# Reading an antibody interface on a DUF2442 protein

The starting design is an antibody Fv, a pair of heavy-chain and light-chain variable domains, set against a bacterial DUF2442 domain-containing protein. All structures and binding outcomes described here come from a model, and none has been measured.

Target: MVEVNKAKYLGDYVINLSFNNGRSGNVNLEESLFNDKRAAFAVLRDKSEFSKFKVEHSTLVWGDEFELAAEYLFFLAFKDDPELQDQFKAWGYVA

Starting design: VH: EVQLVQSGAEVKKPGASVKVSCKASGFKLISLMMHWVRQRPGQGLEWIGWIIDFGDFQMFDPKFQGKARITVDASISTAYLELSRLRSDDTAVYYCSRRRFDYWGQGTLVTVSS VL: AVVMTQTPLSLPVTLGQPASISCKSSQSLVDSEGKNYLNWFQQRPGQSPKRLIYLASNSDSGVPDRFSGSGSGTDFTLKISRVEAEDLGVYYCWQSLQYPLTFGQGTKLEIK

This is the structural model for those sequences.
């Protein structure tokens, strides 16, 4: 299972993440937050609210109610890494 | 406050399908990981798979690939497990669980008999 | 897939005495930082499984101090220092390093 160890805000909707496999990478959540119209994401489109994330439960959490699964964050950080394409296929992220 | 409440017991014939529900309360089901696990009578636990309701991401143990389907309806805070082409050895209690198994549903007995 | 093997499969105990359950994995569960992705569930009769130990040796919230986990790599142990009646049930080791997630066969803790 993927775990987020550390997170650093880089501004806008970009966060640097360190994962339990020893890799670090940047995730840009702008597309994810703006393409999904569900009300839960509306608050996070405000950058001041977006920046209030914490690392809890081995992933990114906002307040008491919203989190993003670490496997999704790992995909966004490393989606172009050829070593991980078989894993992403198994997750249903790629065909 | 955090609860996972599953649908009631089911009795099915071989070859049928079943859909088990898992209703979440006390948290938002959007974008976190939900697992399904089964326990056959007198046997241990078997991981079926998980879903993340964000980008329709899911994974299954290979032995359930093509047999199990996991879906989420976030508008009613409910996850589903659907099993097709049921056999008598699919008789089990089916559990949902969230994240890293911190909360579990009460289980749903599915009985498959001719 | 990673095969998890528990011994014994049935463990008769006397209340107040210690108990020990072994779990072996077919592959190393340690990462480059020394974390061991081995976990334990407890399942009391008629109940859902419950988290007991995570990352080999960390107790979950509300777990009594008489439970302890140890081990590294491929060899892991769950110990109960003094068995109480509420400890009866089945204990599963499982690994969270690789998919598919895999479980040991379970060890049934029962009174002699």
């Amino acid at each position: 299972m993927v775990e987020v160890n550390k997170a650093k805000y880089l501004g806008d909707y970009v966060i640097n993440l360190s994962f339990n496999n020893g890799r670090s990478g940047n995730v840009n959540l702008e597309e994810s937050l703006f393409n999904d119209k569900r009300a839960a994401f509306a608050v996070l489109r405000d950058k001041s609210e977006f920046s209030k994330f914490k690392v809890e439960h081995s992933t990114l959490v906002w307040g008491d109610e919203f989190e993003l699964a670490a496997e999704y964050l790992f995909f966004l950080a490393f989606k172009d890494d050829p070593e991980l394409q078989d894993q992403f296929k198994a997750w249903g992220y790629v065909a | 406050e955090v609860q996972l409440v599953q649908s009631g017991a089911e009795v099915k014939k071989p070859g049928a399908s079943v859909k088990v529900s898992c209703k979440a309360s006390g948290f938002k089901l959007i974008s976190l990981m939900m697992h399904w696990v089964r326990q056959r009578p007198g046997q241990g636990l078997e991981w079926i798979g998980w879903i993340i309701d964000f980008g329709d991401f899911q994974m299954f143990d290979p032995k359930f690939q093509g047999k199990a389907r996991i879906t989420v309806d976030a508008s009613i805070s409910t996850a589903y497990l659907e099993l097709s082409r049921l056999r008598s050895d699919d008789t089990a209690v089916y559990y949902c669980s969230r994240r890293r198994f911190d909360y579990w549903g009460q289980g749903t007995l599915v009985t498959v008999s001719s | 897939a990673v095969v998890m093997t528990q011994t014994p499969l049935s463990l008769p105990v006397t209340l107040g005495q210690p108990a020990s359950i072994s779990c072996k994995s077919s592959q190393s569960l340690v990462d480059s930082e020394g974390k061991n992705y081995l976990n334990w569930f407890q399942q009391r009769p008629g109940q859902s499984p419950k988290r007991l130990i995570y990352l080999a040796s960390n107790s979950d919230s509300g777990v009594p101090d008489r439970f302890s986990g140890s081990g590294s790599g491929t060899d892991f142990t769950l110990k109960i220092s003094r068995v109480e009646a509420e400890d009866l049930g089945v204990y599963y080791c499982w690994q969270s390093l690789q998919y598919p997630l895999t479980f040991g066969q379970g060890t049934k803790l029962e009174i002699k």

Residues are numbered sequentially along each chain, not by an antibody numbering scheme. In the heavy chain, CDR-H1 lies along target Glu65 to Ala69, CDR-H2 covers a largely aromatic surface around target Phe41, Tyr72, Phe75 and Trp91, and the CDR-H3 arginines pair with target Glu67 and Glu3. In the light chain, CDR-L3 gathers around target Met1, while CDR-L1 reaches target Asn5 and Asn20.

Each step is compared with the parent sequence, meaning the best design so far.

## The light-chain loops and CDR-H1

Step 1 changes light-chain serine 32 to glycine and is computed to be neutral. Neither residue makes a lasting contact with the target, so removing the hydroxyl presumably costs little here. The parent sequence keeps its serine.

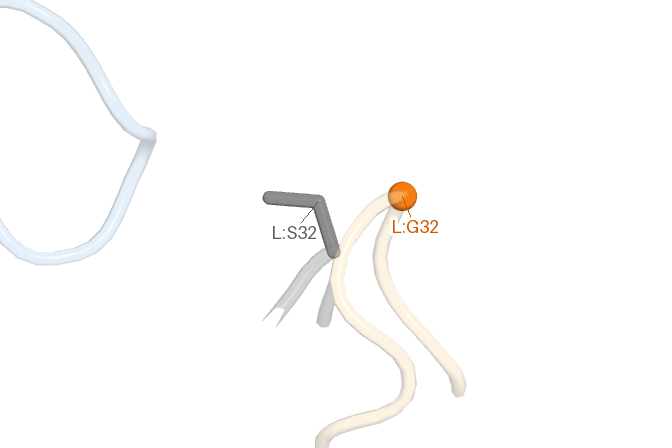
Light-chain serine 32 to glycine, with no target residue near enough to draw; close-ups show old side chains in gray, new ones in orange and target residues in blue. Dashes in these pictures mark polar contacts in a single prediction; some don't hold up in repeat predictions, and the text doesn't count them.

Step 2 combines heavy-chain isoleucine 30 to valine with light-chain leucine 101 to aspartate. The pair is computed to be strongly unfavorable and is dropped. The shorter valine still meets target Phe41 but no longer Arg38, and the aspartate gives up leucine's contact with target Met1. Heavy-chain Arg99 also switches its salt bridge from target Glu67 to Glu71. A charge beside a methionine is plausibly costly, but the two changes cannot be judged separately.

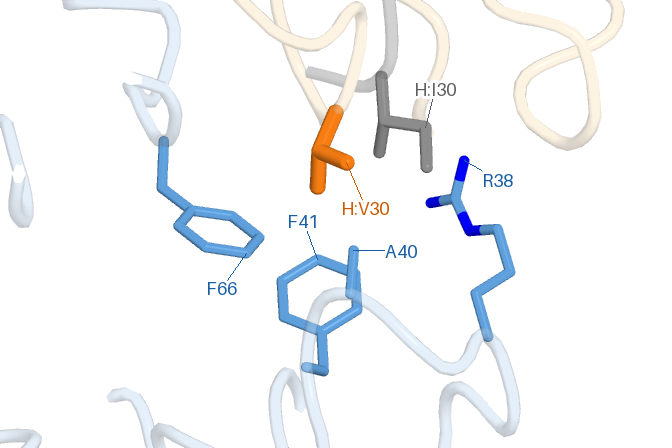
Heavy-chain isoleucine 30 to valine, near target Arg38, Ala40, Phe41 and Phe66.

In step 3, heavy-chain serine 31 to threonine makes no computed difference to speak of. Both residues hydrogen-bond to the backbone of target Glu67 and pair backbone to backbone with Ala69. Threonine adds contact with target Phe41, Phe66 and Leu68 without a payoff, suggesting that the shared hydrogen bonds matter more. Serine stays.

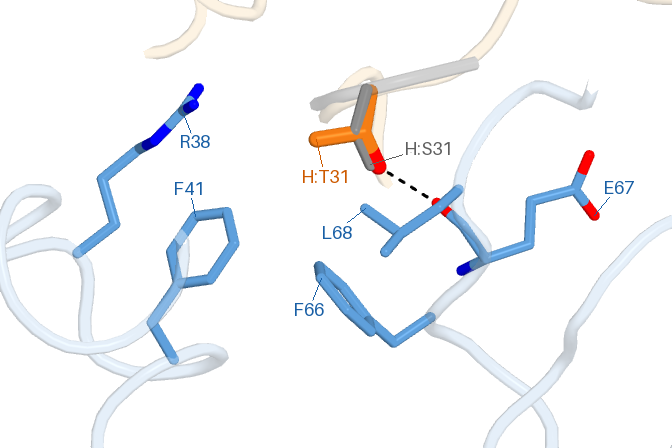
Heavy-chain serine 31 to threonine, beside target Phe41, Phe66, Glu67 and Leu68.

Step 4 makes two light-chain changes, glutamate 33 to isoleucine and tyrosine 37 to glutamine, which together are computed to be favorable. The glutamate only grazed target Asn5, whereas isoleucine rests against Asn20. Tyrosine lay against target Glu3 and Asn20 and hydrogen-bonded to the latter; glutamine bonds to Glu3 instead. Light-chain Ser32 now touches target Asn21 and bonds to its backbone. Removing a negative charge near an acidic patch may help, though neither change can claim the credit alone. Both enter the parent sequence.

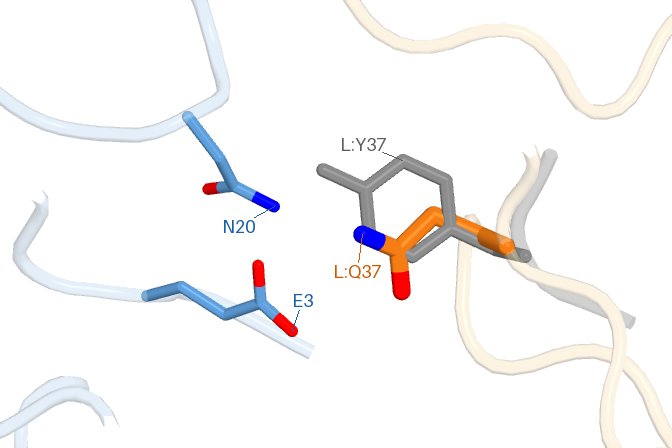
Light-chain tyrosine 37 to glutamine, with target Glu3 and Asn20.

## CDR-H2 and the neighboring loops

Step 5, heavy-chain isoleucine 52 to histidine, is computed to be unfavorable. Isoleucine sits against target Ala69. Histidine keeps that contact, reaches target Tyr72 and hydrogen-bonds to Tyr93, but heavy-chain Ser31 loses its backbone bond to Ala69 and heavy-chain Trp50 leaves target Glu71. The ring seems to gain its contacts at its neighbors' expense, and it is not kept.

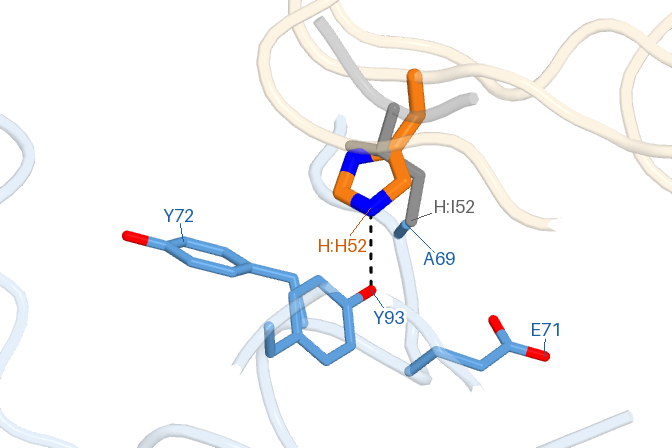
Heavy-chain isoleucine 52 to histidine, among target Ala69, Glu71, Tyr72 and Tyr93.

Step 6 changes heavy-chain isoleucine 52 to leucine and heavy-chain phenylalanine 54 to leucine. The result is computed to be very unfavorable, and the parent sequence stands. Leu52 touches target Tyr72 as well as Ala69. Phe54 spanned target Ser32, Asp36, Phe41, Leu68 and Tyr72, of which Leu54 retains only Tyr72. Heavy-chain Trp50 again parts from target Glu71. This step alone cannot say which leucine is responsible.

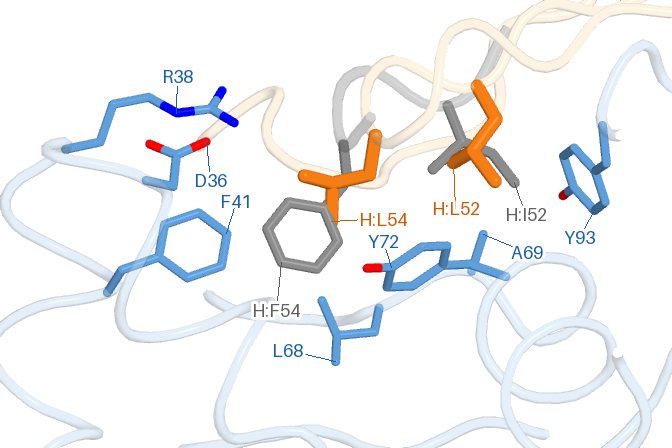
Heavy-chain isoleucine 52 to leucine and phenylalanine 54 to leucine, with target Asp36, Phe41, Leu68, Ala69 and Tyr72.

For step 7, heavy-chain isoleucine 52 to proline, the computed effect is strongly unfavorable. Proline meets target Gly92 instead of Ala69, the antibody settles differently on the target, and heavy-chain Leu32 loses target Glu67. Proline restricts the backbone and has no amide hydrogen, so it may reshape the loop. Isoleucine is retained.

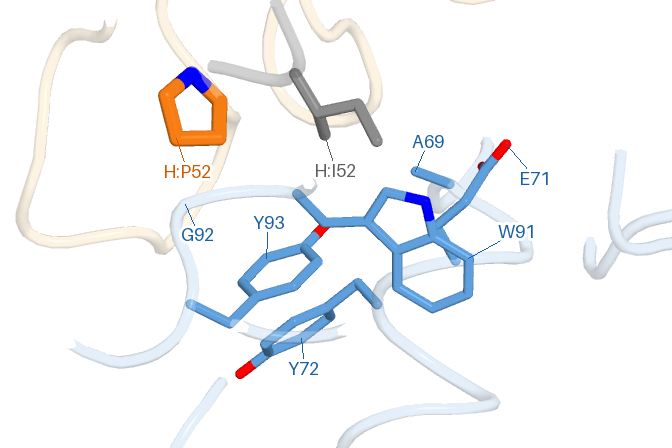
Heavy-chain isoleucine 52 to proline, with target Ala69, Tyr72, Trp91 and Gly92.

Step 8 joins heavy-chain arginine 99 to leucine with light-chain serine 32 to asparagine. This combination is computed to be highly unfavorable and is discarded. Arginine lay against target His57 and formed a salt bridge with Glu67; leucine merely brushes Met1 and Glu67. Asparagine still touches target Asn21 but lacks the serine's hydrogen bonds to the backbone of Asn20 and Asn21. Polar links disappear on both chains, so either change could contribute.

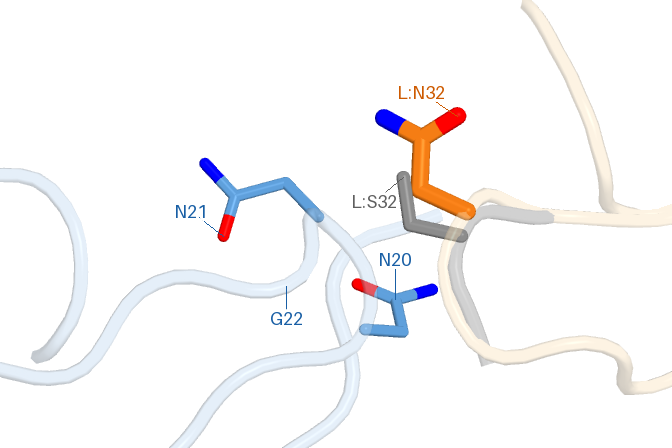
Light-chain serine 32 to asparagine, beside target Asn20, Asn21 and Gly22.

In step 9, heavy-chain phenylalanine 57 to leucine is computed to be favorable and joins the parent sequence. Leucine keeps the contacts with target Tyr72 and Phe75 and gives up Tyr93, while heavy-chain Asp53 loses a backbone hydrogen bond to target Arg38. These losses do not explain the gain. Perhaps a smaller hydrophobic group fits more easily among the target's rings.

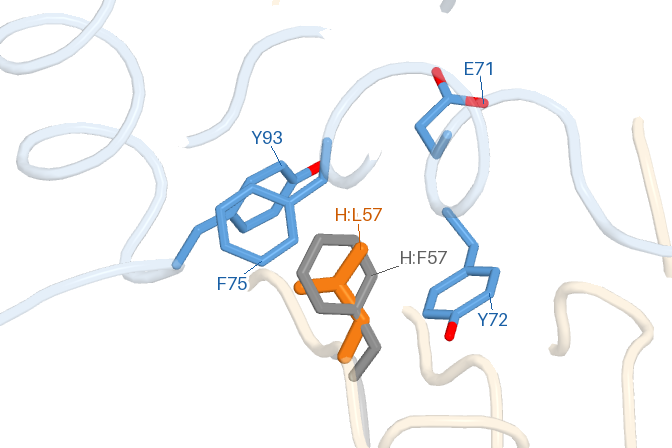
Heavy-chain phenylalanine 57 to leucine, against target Tyr72, Phe75 and Tyr93.

Step 10 takes heavy-chain phenylalanine 54 to leucine on its own. It is computed to be favorable and is carried forward. As before, the broad contact from target Ser32 to Tyr72 shrinks to Tyr72 alone, while heavy-chain Arg99 now lies closer against target Glu67. The contacts offer no clear explanation. The outcome does point to Leu52 as the likelier problem in step 6, with the caution that heavy-chain position 57 has changed since then.

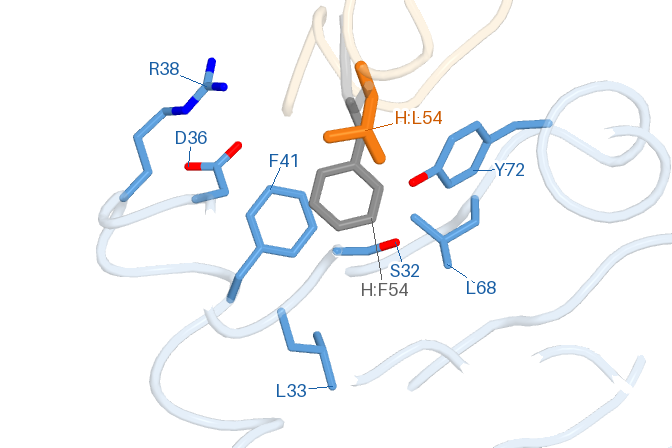
Heavy-chain phenylalanine 54 to leucine, with target Ser32, Asp36, Phe41, Leu68 and Tyr72.

Step 11 changes heavy-chain isoleucine 52 to phenylalanine, which is computed to be sharply unfavorable and is not adopted. In this parent sequence isoleucine touches target Ala69 and Glu71. The ring trades Glu71 for Leu68 and Tyr72, while heavy-chain Ser31 loses its backbone bond to Ala69 and heavy-chain Leu32 leaves target Glu67. Taken with histidine, leucine and proline, this suggests that the site needs isoleucine's particular beta-branched shape, and that hydrophobicity is not enough.

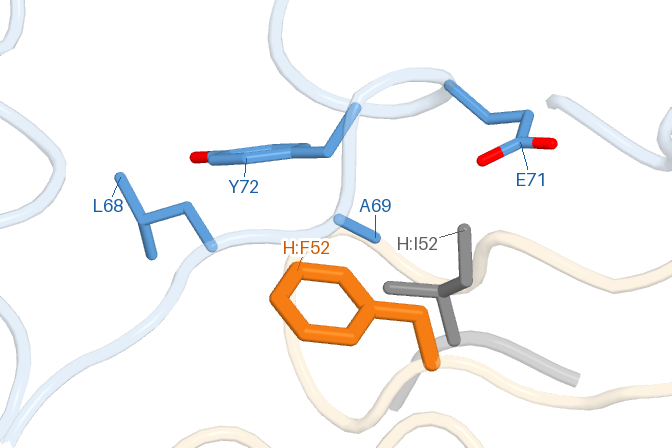
Heavy-chain isoleucine 52 to phenylalanine, among target Leu68, Ala69, Glu71 and Tyr72.

## The heavy chain around target Glu67 and Tyr72

Step 12 isolates heavy-chain arginine 99 to leucine. The change is computed to be unfavorable, so arginine stays. The salt bridge to target Glu67 and the hydrogen bond to His57 give way to glancing contacts with Met1 and Glu67, and light-chain Lys35 loses its salt bridge to target Glu3. Leucine probably leaves Glu67 short of a charged partner. The larger penalty in step 8 hints that light-chain Asn32 also cost something, although the parent sequences differ.

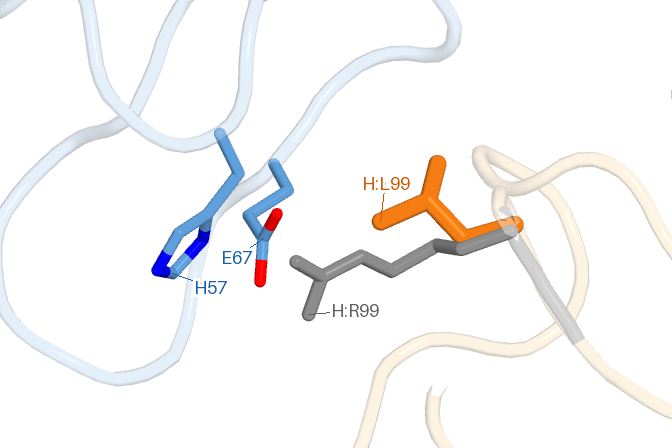
Heavy-chain arginine 99 to leucine, facing target His57 and Glu67.

Step 13 pairs heavy-chain isoleucine 30 to leucine with heavy-chain arginine 99 to histidine. Together they are computed to be unfavorable, and neither is kept. Position 30 moves from target Arg38 to Phe41. Histidine, short and mostly uncharged, only skims target Met1 and Glu71 and makes no bridge to Glu67. Heavy-chain Arg100 also loses its salt bridge to target Glu3. The missing charge is a reasonable suspect, but Leu30 may share the blame.

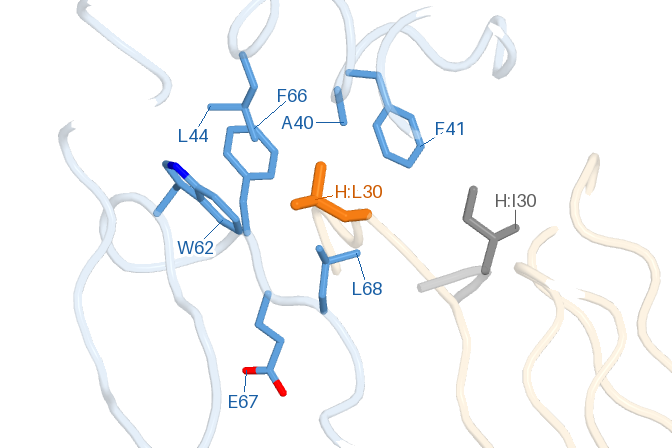
Heavy-chain isoleucine 30 to leucine, with the old binder laid onto the new pose, near target Ala40, Phe41, Phe66 and Leu68.

With step 14, heavy-chain leucine 57 to asparagine, the computed outcome is strongly unfavorable, and leucine remains. Leucine nestles against target Tyr72, Phe75 and Trp91, whereas asparagine lies by Gly92 and Tyr93. Heavy-chain Gln58 also loses its backbone hydrogen bond with target Trp91. The two side chains are similar in size, so polarity is the likely problem: both leucine and phenylalanine offer these rings a nonpolar surface.

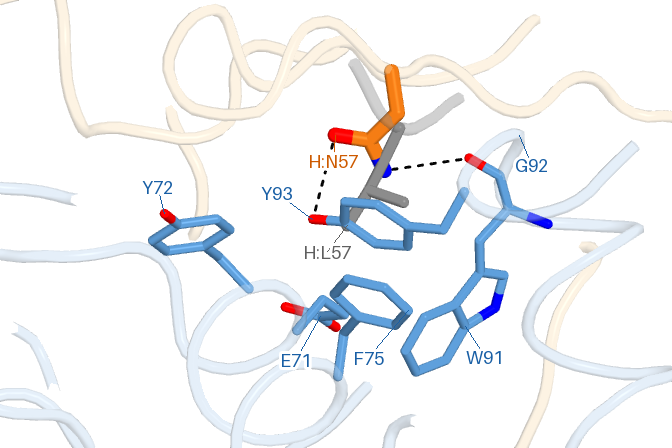
Heavy-chain leucine 57 to asparagine, with target Tyr72, Phe75, Trp91, Gly92 and Tyr93.

Step 15, heavy-chain arginine 99 to lysine, is computed to be about neutral, so the parent sequence is unchanged. Lysine lets go of target His57 but preserves the salt bridge to Glu67. Set beside leucine and histidine, this suggests that a positive charge on a long side chain matters more than the His57 contact.

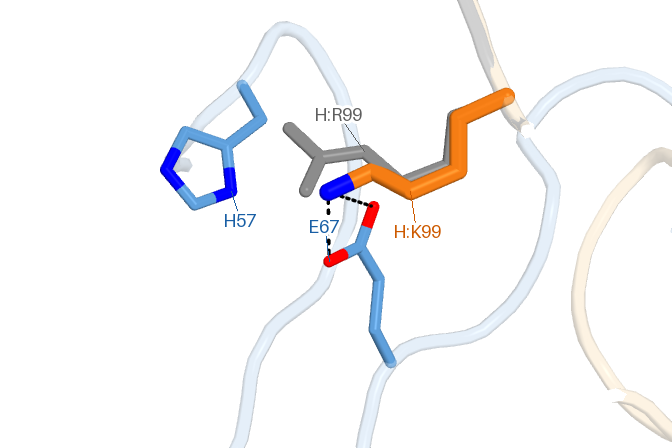
Heavy-chain arginine 99 to lysine, with target His57 and Glu67.

## The interface as a whole

The best design is the one reached in step 10, carrying light-chain Ile33 and Gln37 and heavy-chain Leu54 and Leu57. It is computed to be far more favorable than the start, and its interface is predicted with confidence.

Final design: VH: EVQLVQSGAEVKKPGASVKVSCKASGFKLISLMMHWVRQRPGQGLEWIGWIIDLGDLQMFDPKFQGKARITVDASISTAYLELSRLRSDDTAVYYCSRRRFDYWGQGTLVTVSS VL: AVVMTQTPLSLPVTLGQPASISCKSSQSLVDSIGKNQLNWFQQRPGQSPKRLIYLASNSDSGVPDRFSGSGSGTDFTLKISRVEAEDLGVYYCWQSLQYPLTFGQGTKLEIK

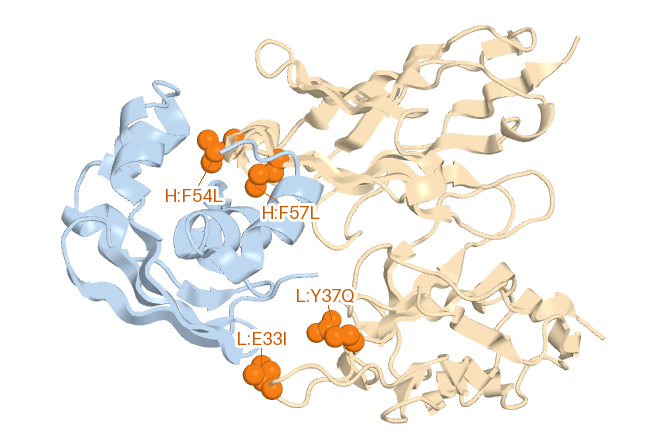
The final complex, with the target in pale blue, the binder in pale orange and side chains that differ from the start as orange spheres.

On the target's aromatic surface, the predictions favor moderately sized aliphatic side chains: heavy-chain Leu54 against Tyr72, and heavy-chain Leu57 against Tyr72, Phe75 and Trp91. Over target Ala69 they favor isoleucine at heavy-chain position 52. Target Glu67 is best served by arginine or lysine at heavy-chain position 99, with serine or threonine at heavy-chain position 31 bonding to its backbone.

Around target Glu3 and Asn20, the predictions favor light-chain Ile33 and Gln37 as a pair, with light-chain Ser32 bonding to the target backbone. Heavy-chain Arg100 and light-chain Lys35 supply positive charge to Glu3, and light-chain Trp94, Tyr99 and Leu101 enclose target Met1, though none of these was tested alone.

The predictions argue against reshaping heavy-chain position 52, making heavy-chain position 57 polar, or removing the charge at heavy-chain position 99. They also warn against choosing a side chain simply because it touches more of the target.